Side-chain swaps in a minibinder against Cas2

The target is the CRISPR-associated endoribonuclease Cas2 from Lachnospiraceae.

Target sequence: MYLVSYDIESDRLRKKISDTLENYGIRIQYSVFECEISEQRYKKMYRELMLLMEQSEDNGNIRFYYICKNCEPKSRVIGDSGKKDTRFQRDDVIII

Starting binder: GLARLIEKIENAFYRALREELGIDAESMDFTVTITSDDDDDTIMITAEAIDPNNEIDASALLKSDGTVLFALDDGEIYRYKV

Folding the sequences together gives this model.
């Protein structure tokens, strides 16, 4: 699993990066995505983001963190998980 | 017009593959995807090999000045004029 965080000042570039990342993962914080993708799709995502950054010449960065399968259960959340509201669309919420 | 510009971009993309990877892309089947941004004239071009034994992963972006930015998995960006 890949965790992607970006710090981009330009609203236009930030939107392009965000829109690109939505093809690969789920937003969990304002500027953070979790991407559960193959290595080949990760390489494609990386190339697309690299081209967007090169085009714009803006100051900013994108950070990529790989979290191995054995390490994922060590992650914790305090508070609301954010954009992972799809838990309410599970079988746990039957009626209404 | 637009179709001729797209053909020029594709030719630059195939030329880059030949020069940087030594691959004759014109003899291979590639999927080329063209995506435009609603708010500007940026065009994203990606290519994926259709042959399952040939894993060519490359992406390209056309700038408004006619420069094509070309990216491979080596972490480098190559620039070509169309």
């Amino acid at each position: 699993m890949y965790l992607v965080s970006y710090d981009i000042e330009s609203d236009r570039l930030r939107k392009k990066i965000s829109d690109t990342l939505e093809n690969y993962g789920i937003r969990i914080q304002y500027s953070v995505f979790e991407c559960e993708i193959s290595e080949q799709r990760y390489k494609k995502m990386y190339r697309e983001l690299m081209l967007l950054m090169e085009q714009s010449e803006d100051n900013g960065n994108i950070r990529f963190y790989y979290i191995c399968k054995n390490c994922e259960p060590k992650s914790r959340v305090i508070g609301d998980s954010g954009k992972k509201d799809t838990r309410f669309q599970r079988d746990d919420v039957i009626i209404i | 017009g637009l179709a001729r510009l797209i053909e020029k971009i594709e030719n630059a993309f195939y030329r880059a593959l030949r020069e940087e990877l030594g691959i004759d892309a014109e003899s291979m089947d590639f999927t080329v995807t063209i995506t435009s941004d609603d708010d500007d004239d940026t065009i994203m071009i990606t290519a994926e090999a259709i042959d399952p034994n040939n894993e060519i992963d490359a992406s390209a972006l056309l700038k408004s000045d006619g420069t094509v930015l070309f990216a491979l998995d080596d972490g480098e960006i190559y620039r070509y004029k169309v």

Nothing was measured at the bench; all structures and effects on binding are a model's predictions.

The first mutant made one swap, D57Q, in the starting binder, which served as the baseline. D57, on strand 3, had hydrogen-bonded to target Q40. Predicted affinity stayed about the same. The mutant could not be placed reliably on Cas2, so its contacts offered no explanation, and the swap was not kept.

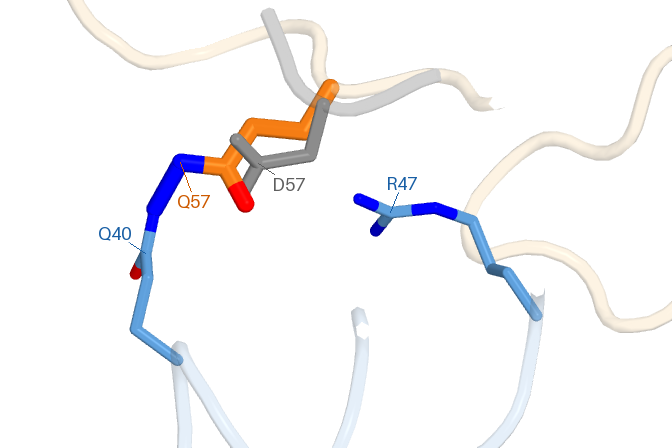
D57Q beside target Q40 and R47, with the old side chain gray, the new one orange and target residues blue. Each close-up shows one of several predicted models, with close polar atoms joined by dashes; the text follows the consensus of the predictions, so the two can differ.

Next came A58D/F70Y/D73L/G75F. The binder's loop residue D73 had packed against target K43 and formed a salt bridge with R47, while the other three grazed target R47, L51 and M50, respectively. The prediction marked this set as affinity-reducing, and it was dropped. No dependable pose emerged. Removing an acid from beside two basic residues was a plausible cost, though D73L was never tested alone.

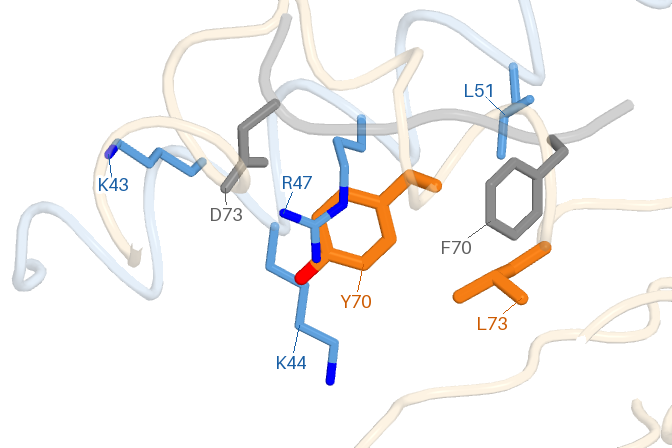
F70Y and D73L overlaid on the baseline pose, near target K43, K44, R47 and L51.

In D40N/L69V/A71V/I77F, the first swap removed a loop aspartate paired with target R12 and K16. The others changed residues on strands 4 and 5 that lay against target R47, M50, L51, E54 and Q55. The computed binding outlook was likely negative, so the baseline stood. With the pose uncertain, I could only suspect the lost charge or crowding by the larger valine and phenylalanine.

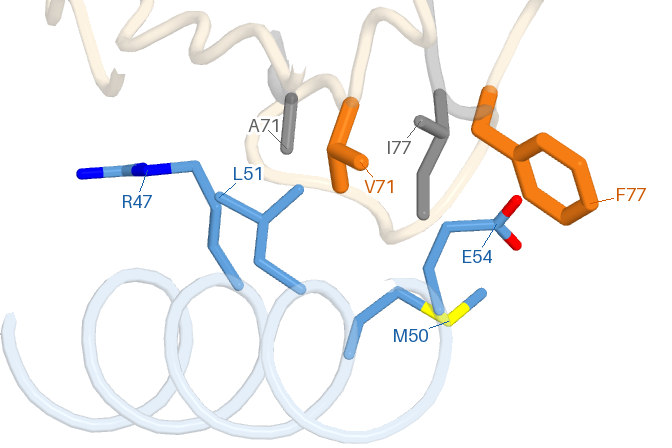
A71V and I77F with target R47, M50, L51 and E54.

D40Q/M44R/A58N/S59G replaced the same aspartate, along with M44, which rested on target L52, and A58 and S59, which respectively brushed and hydrogen-bonded to target R47. Modelled binding went down, and the set was discarded. There was no trustworthy structure, but the swaps removed polar partners for the target's basic residues and put a charge where methionine had met a leucine. Either could have hurt.

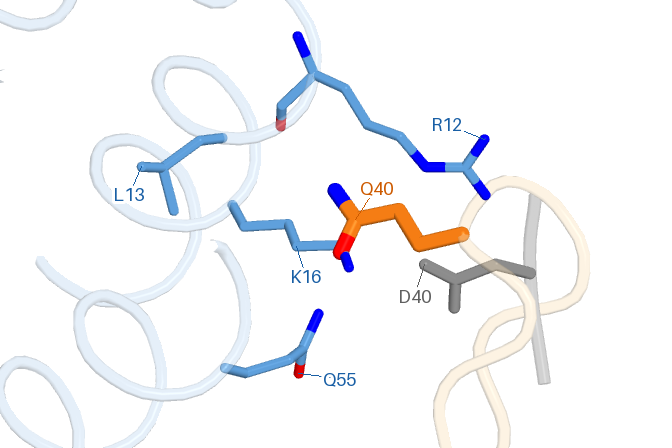
D40Q overlaid on the baseline pose, near target R12, L13, K16 and Q55.

Y14R/S36E/P52S/D57Q revisited D57, the partner of target Q40, together with three binder residues that had no lasting contact with Cas2. As I read the prediction, this was a gain for binding, and it became the baseline. Q57 now packed against target R47 and hydrogen-bonded to it, and E36 grazed target T20. Binder E48 lost its salt bridge to target K44, and L69 left target Q55. Since D57Q alone had been neutral, the other swaps probably mattered, although the contacts did not show how.

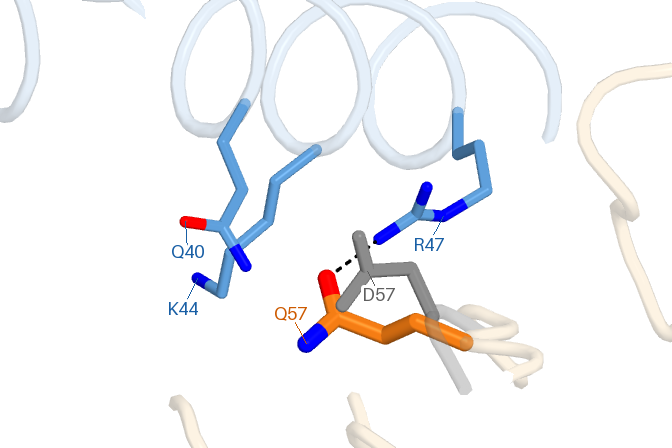
D57Q with target Q40, K44 and R47.

Q57S/A71W then changed that new partner of target R47, plus the strand 4 alanine tucked against target R47 and L51. Predicted affinity fell sharply, and neither swap was kept. The complex could not be modelled with confidence. My guess was that tryptophan overfilled the alanine's space, while serine may have been too short to replace the glutamine.

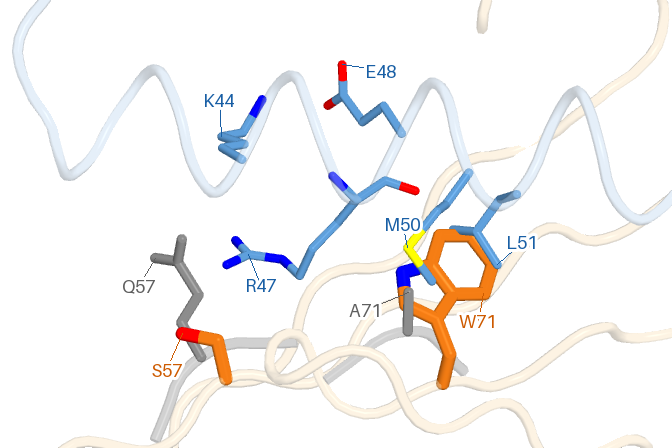
A71W and Q57S overlaid on the baseline pose, near target K44, R47, E48, M50 and L51.

D40L/Q57N/L61A/L72I altered the acid paired with target R12 and K16, two residues touching target R47, and L61, which lay against target L51 and Q55. The model's verdict was strongly affinity-reducing, leaving the baseline unchanged. No clear pose was found. Trimming L61 could have left a gap over the target's hydrophobic patch, but that could not be separated from the other swaps.

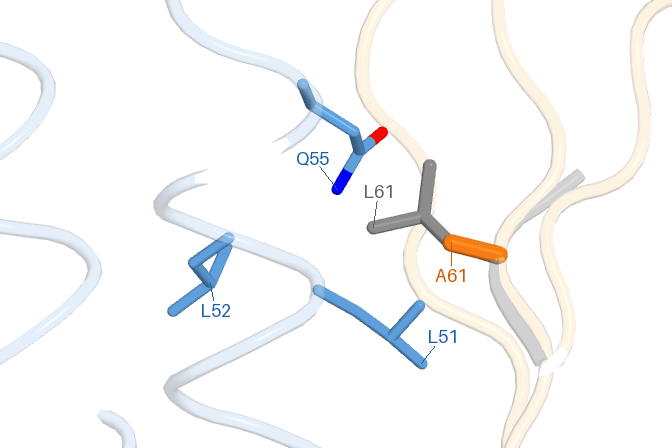
L61A with target L51, L52 and Q55.

D40G/T46I/L69V/E76R again changed the loop aspartate. T46 had leaned on target K44, L69 lightly touched target L51 and E54, and E76 skimmed target M50. The predicted outlook for binding was strongly negative, and the set was dropped. The pose was unresolved. Losing two acids and adding an arginine may have suited this largely basic surface poorly.

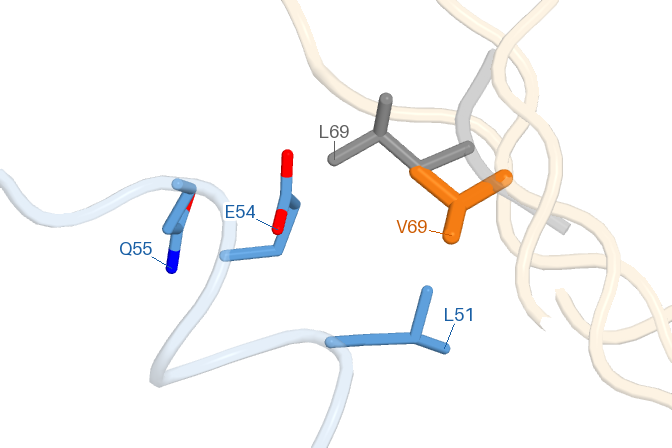
L69V overlaid on the baseline pose, near target L51, E54 and Q55.

L72N was a single swap on strand 4, where the leucine only brushed target R47. Computed binding went down steeply, so the leucine stayed. The mutant had no reliable pose, and so faint a contact did not explain the drop. Perhaps L72 supported the binder's own fold, a job for which polar asparagine is poorly suited.

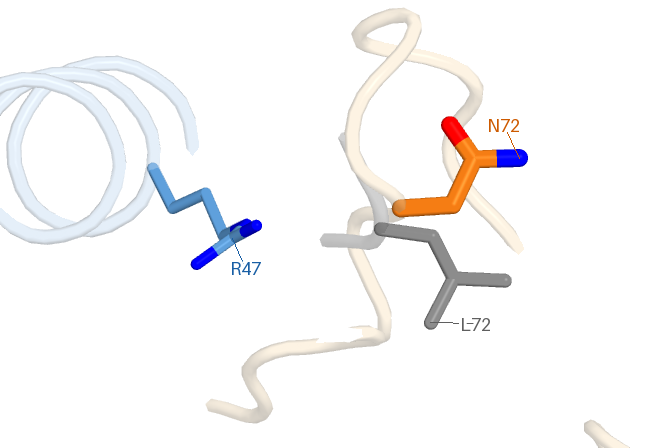
L72N beside target R47.

Q57E exchanged the amide hydrogen-bonded to target R47 for an acid of nearly the same shape. The way I saw it, this was a predicted gain for binding, and it was carried forward. E57 kept the packing against that arginine and formed a salt bridge with it. With side-chain length unchanged, the complementary charge was the likely reason.

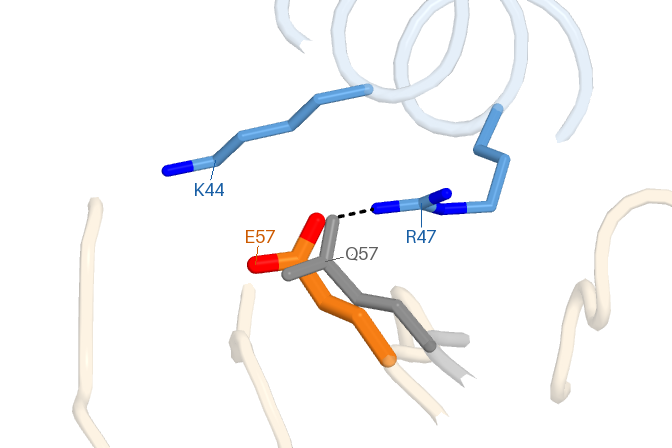
Q57E with target K44 and R47.

M44H/G75L changed the strand 2 methionine, by now resting on target E48, L51 and L52, and a glycine that grazed target M50. Predicted affinity dropped a long way, and the baseline held. The model settled on no firm pose. Histidine may have been too polar for the two leucines, or the glycine's position may not have tolerated a large side chain.

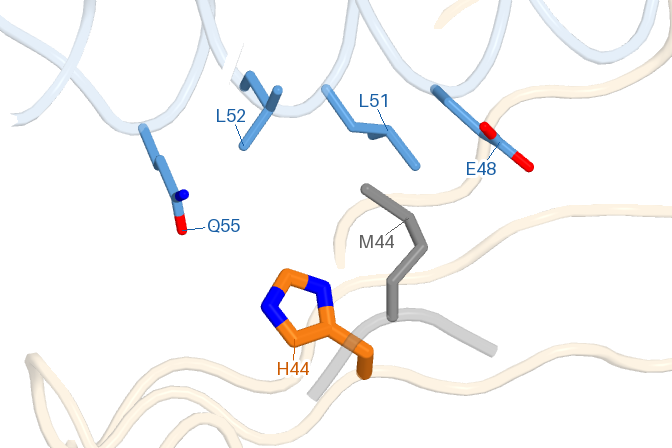
M44H with target E48, L51, L52 and Q55.

In T33S/T35V/D38V/K81Q, D38 on strand 1 had packed against target K16, and T35 had brushed target K44 and E48. The other two made no persistent contact. This set came out as affinity-enhancing in the model and became the baseline. V38 reached target L52 as well as K16, and binder D39 gained a salt bridge to that lysine. Meanwhile D40 lost its bridges to target R12 and K16, and R79 lost its bridge to target E54. The added hydrophobic packing may have outweighed those losses, though no swap was isolated.

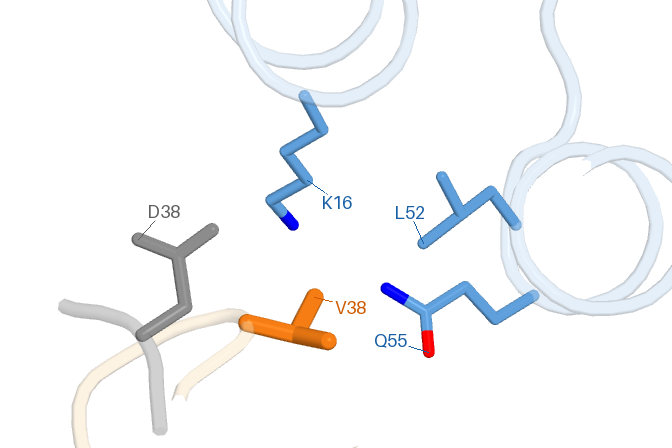
D38V with target K16, L52 and Q55.

A16L/L69K combined a swap in binder helix 1, at a residue with no steady target contact, and one at the leucine that now only skimmed target L51. The modelled binding outlook was likely positive, and both were kept. K69 packed against target E54 and formed a salt bridge with it, and binder R79 regained its own bridge there. L16 stayed out of the interface, so charge pairing seemed the likelier cause, although a contribution from the helix could not be excluded.

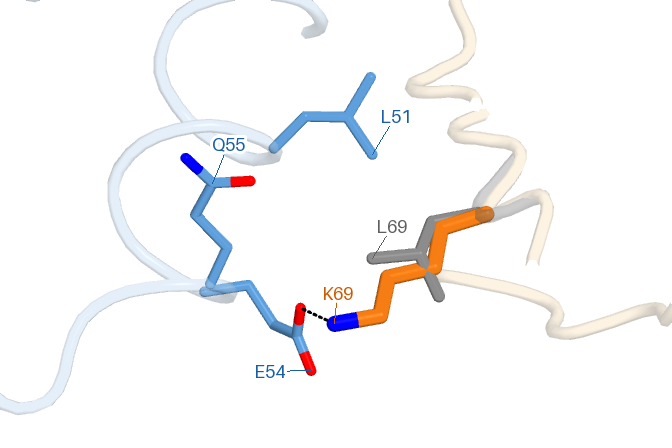
L69K with target L51, E54 and Q55.

I77Q/R79F changed strand 5, where I77 covered target M50, L51 and E54 and R79 paired with that glutamate. Predicted binding went down sharply, and the pair was rejected. Q77 touched only target E54, and F79 found no stable partner. K69 shifted from target E54 to L51, and A71 came off target R47. Uncovering the methionine and losing the salt bridges to the glutamate probably both contributed.

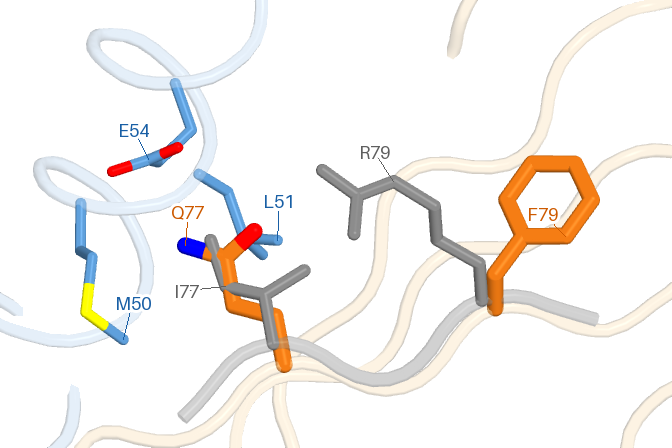
I77Q and R79F with target M50, L51 and E54.

E57G/A58G/S59A/E76L shortened three strand 3 residues around target R47, including its salt-bridge partner E57 and hydrogen-bond partner S59, and replaced a glutamate that grazed target M50. I read the prediction as a large loss for binding, and the baseline stayed. No convincing pose remained. Stripping partners from the arginine was a likely cause, and adjacent glycines may also have loosened the strand.

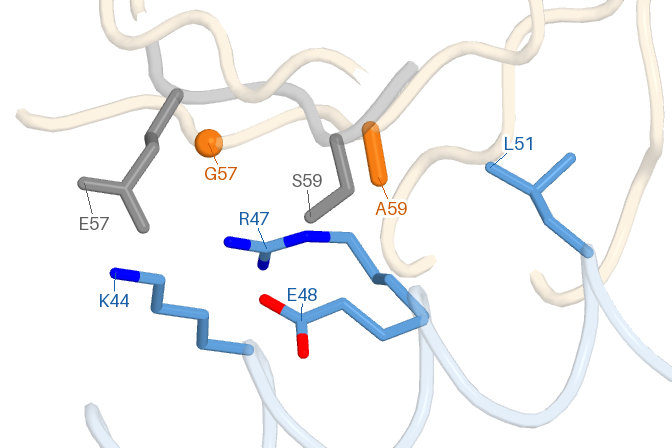
S59A and E57G with target K44, R47, E48 and L51.

M44W/K69R enlarged the methionine lying on target E48 and L52 and the lysine paired with target E54. Predicted affinity went down, so neither was adopted. W44 added contact with target L51, and R69 kept the salt bridge while packing against target Q55. However, V38 came away from target K16 and L52, and D39 lost its bridge to target R12, although D40 regained one to target K16. The extra bulk may have displaced strand 1, costing more than the new contacts returned.

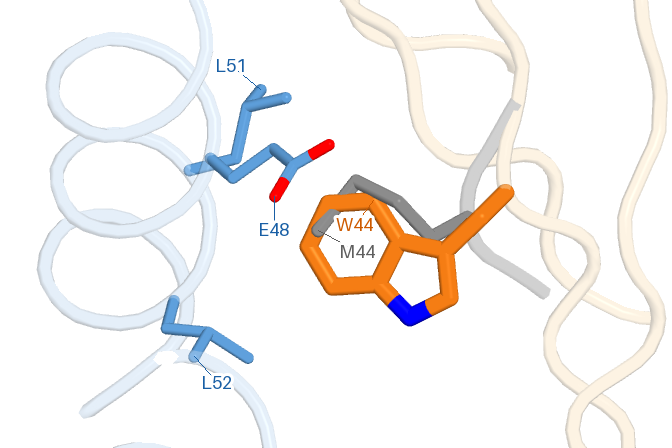
M44W with target E48, L51 and L52.

The best design was therefore the baseline reached with A16L/L69K. It carried Y14R/A16L/T33S/T35V/S36E/D38V/P52S/D57E/L69K/K81Q, had a confidently modelled interface, and was predicted to bind far better than the start.

Final binder: GLARLIEKIENAFRRLLREELGIDAESMDFTVSIVEDVDDDTIMITAEAIDSNNEIEASALLKSDGTVKFALDDGEIYRYQV

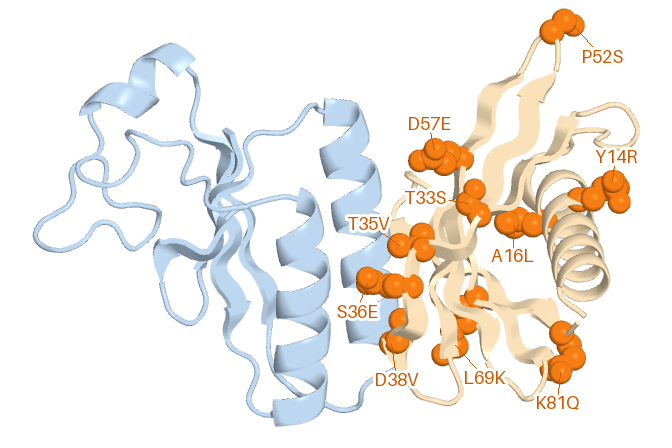
The final complex, with Cas2 pale blue, the binder pale orange and side chains that differ from the start as orange spheres.

Overall, the predictions favored a hydrophobic center bordered by matched charges. Target R47 was best served by acids at binder positions 57 and 73 and a serine hydroxyl at 59, with glutamate over glutamine at 57 the only gain traced to a single swap. Target M50, L51 and L52 were covered by the binder's small to medium nonpolar V38, M44, L61, A71 and I77. At the edges, the favored design set K69 and R79 against target E54 and D39 against target R12 and K16, while E36 hydrogen-bonded to target N23.

The predictions also favored keeping leucine over asparagine at binder position 72, despite its slight contact. They went against mutants that removed partners of target R47 or E54, replaced binder D40, shrank L61, made 44 or 77 polar, or added bulk at 44, 71, 75 or 77. Those changes all came in combinations, so each is a suspect to avoid rather than an established cause.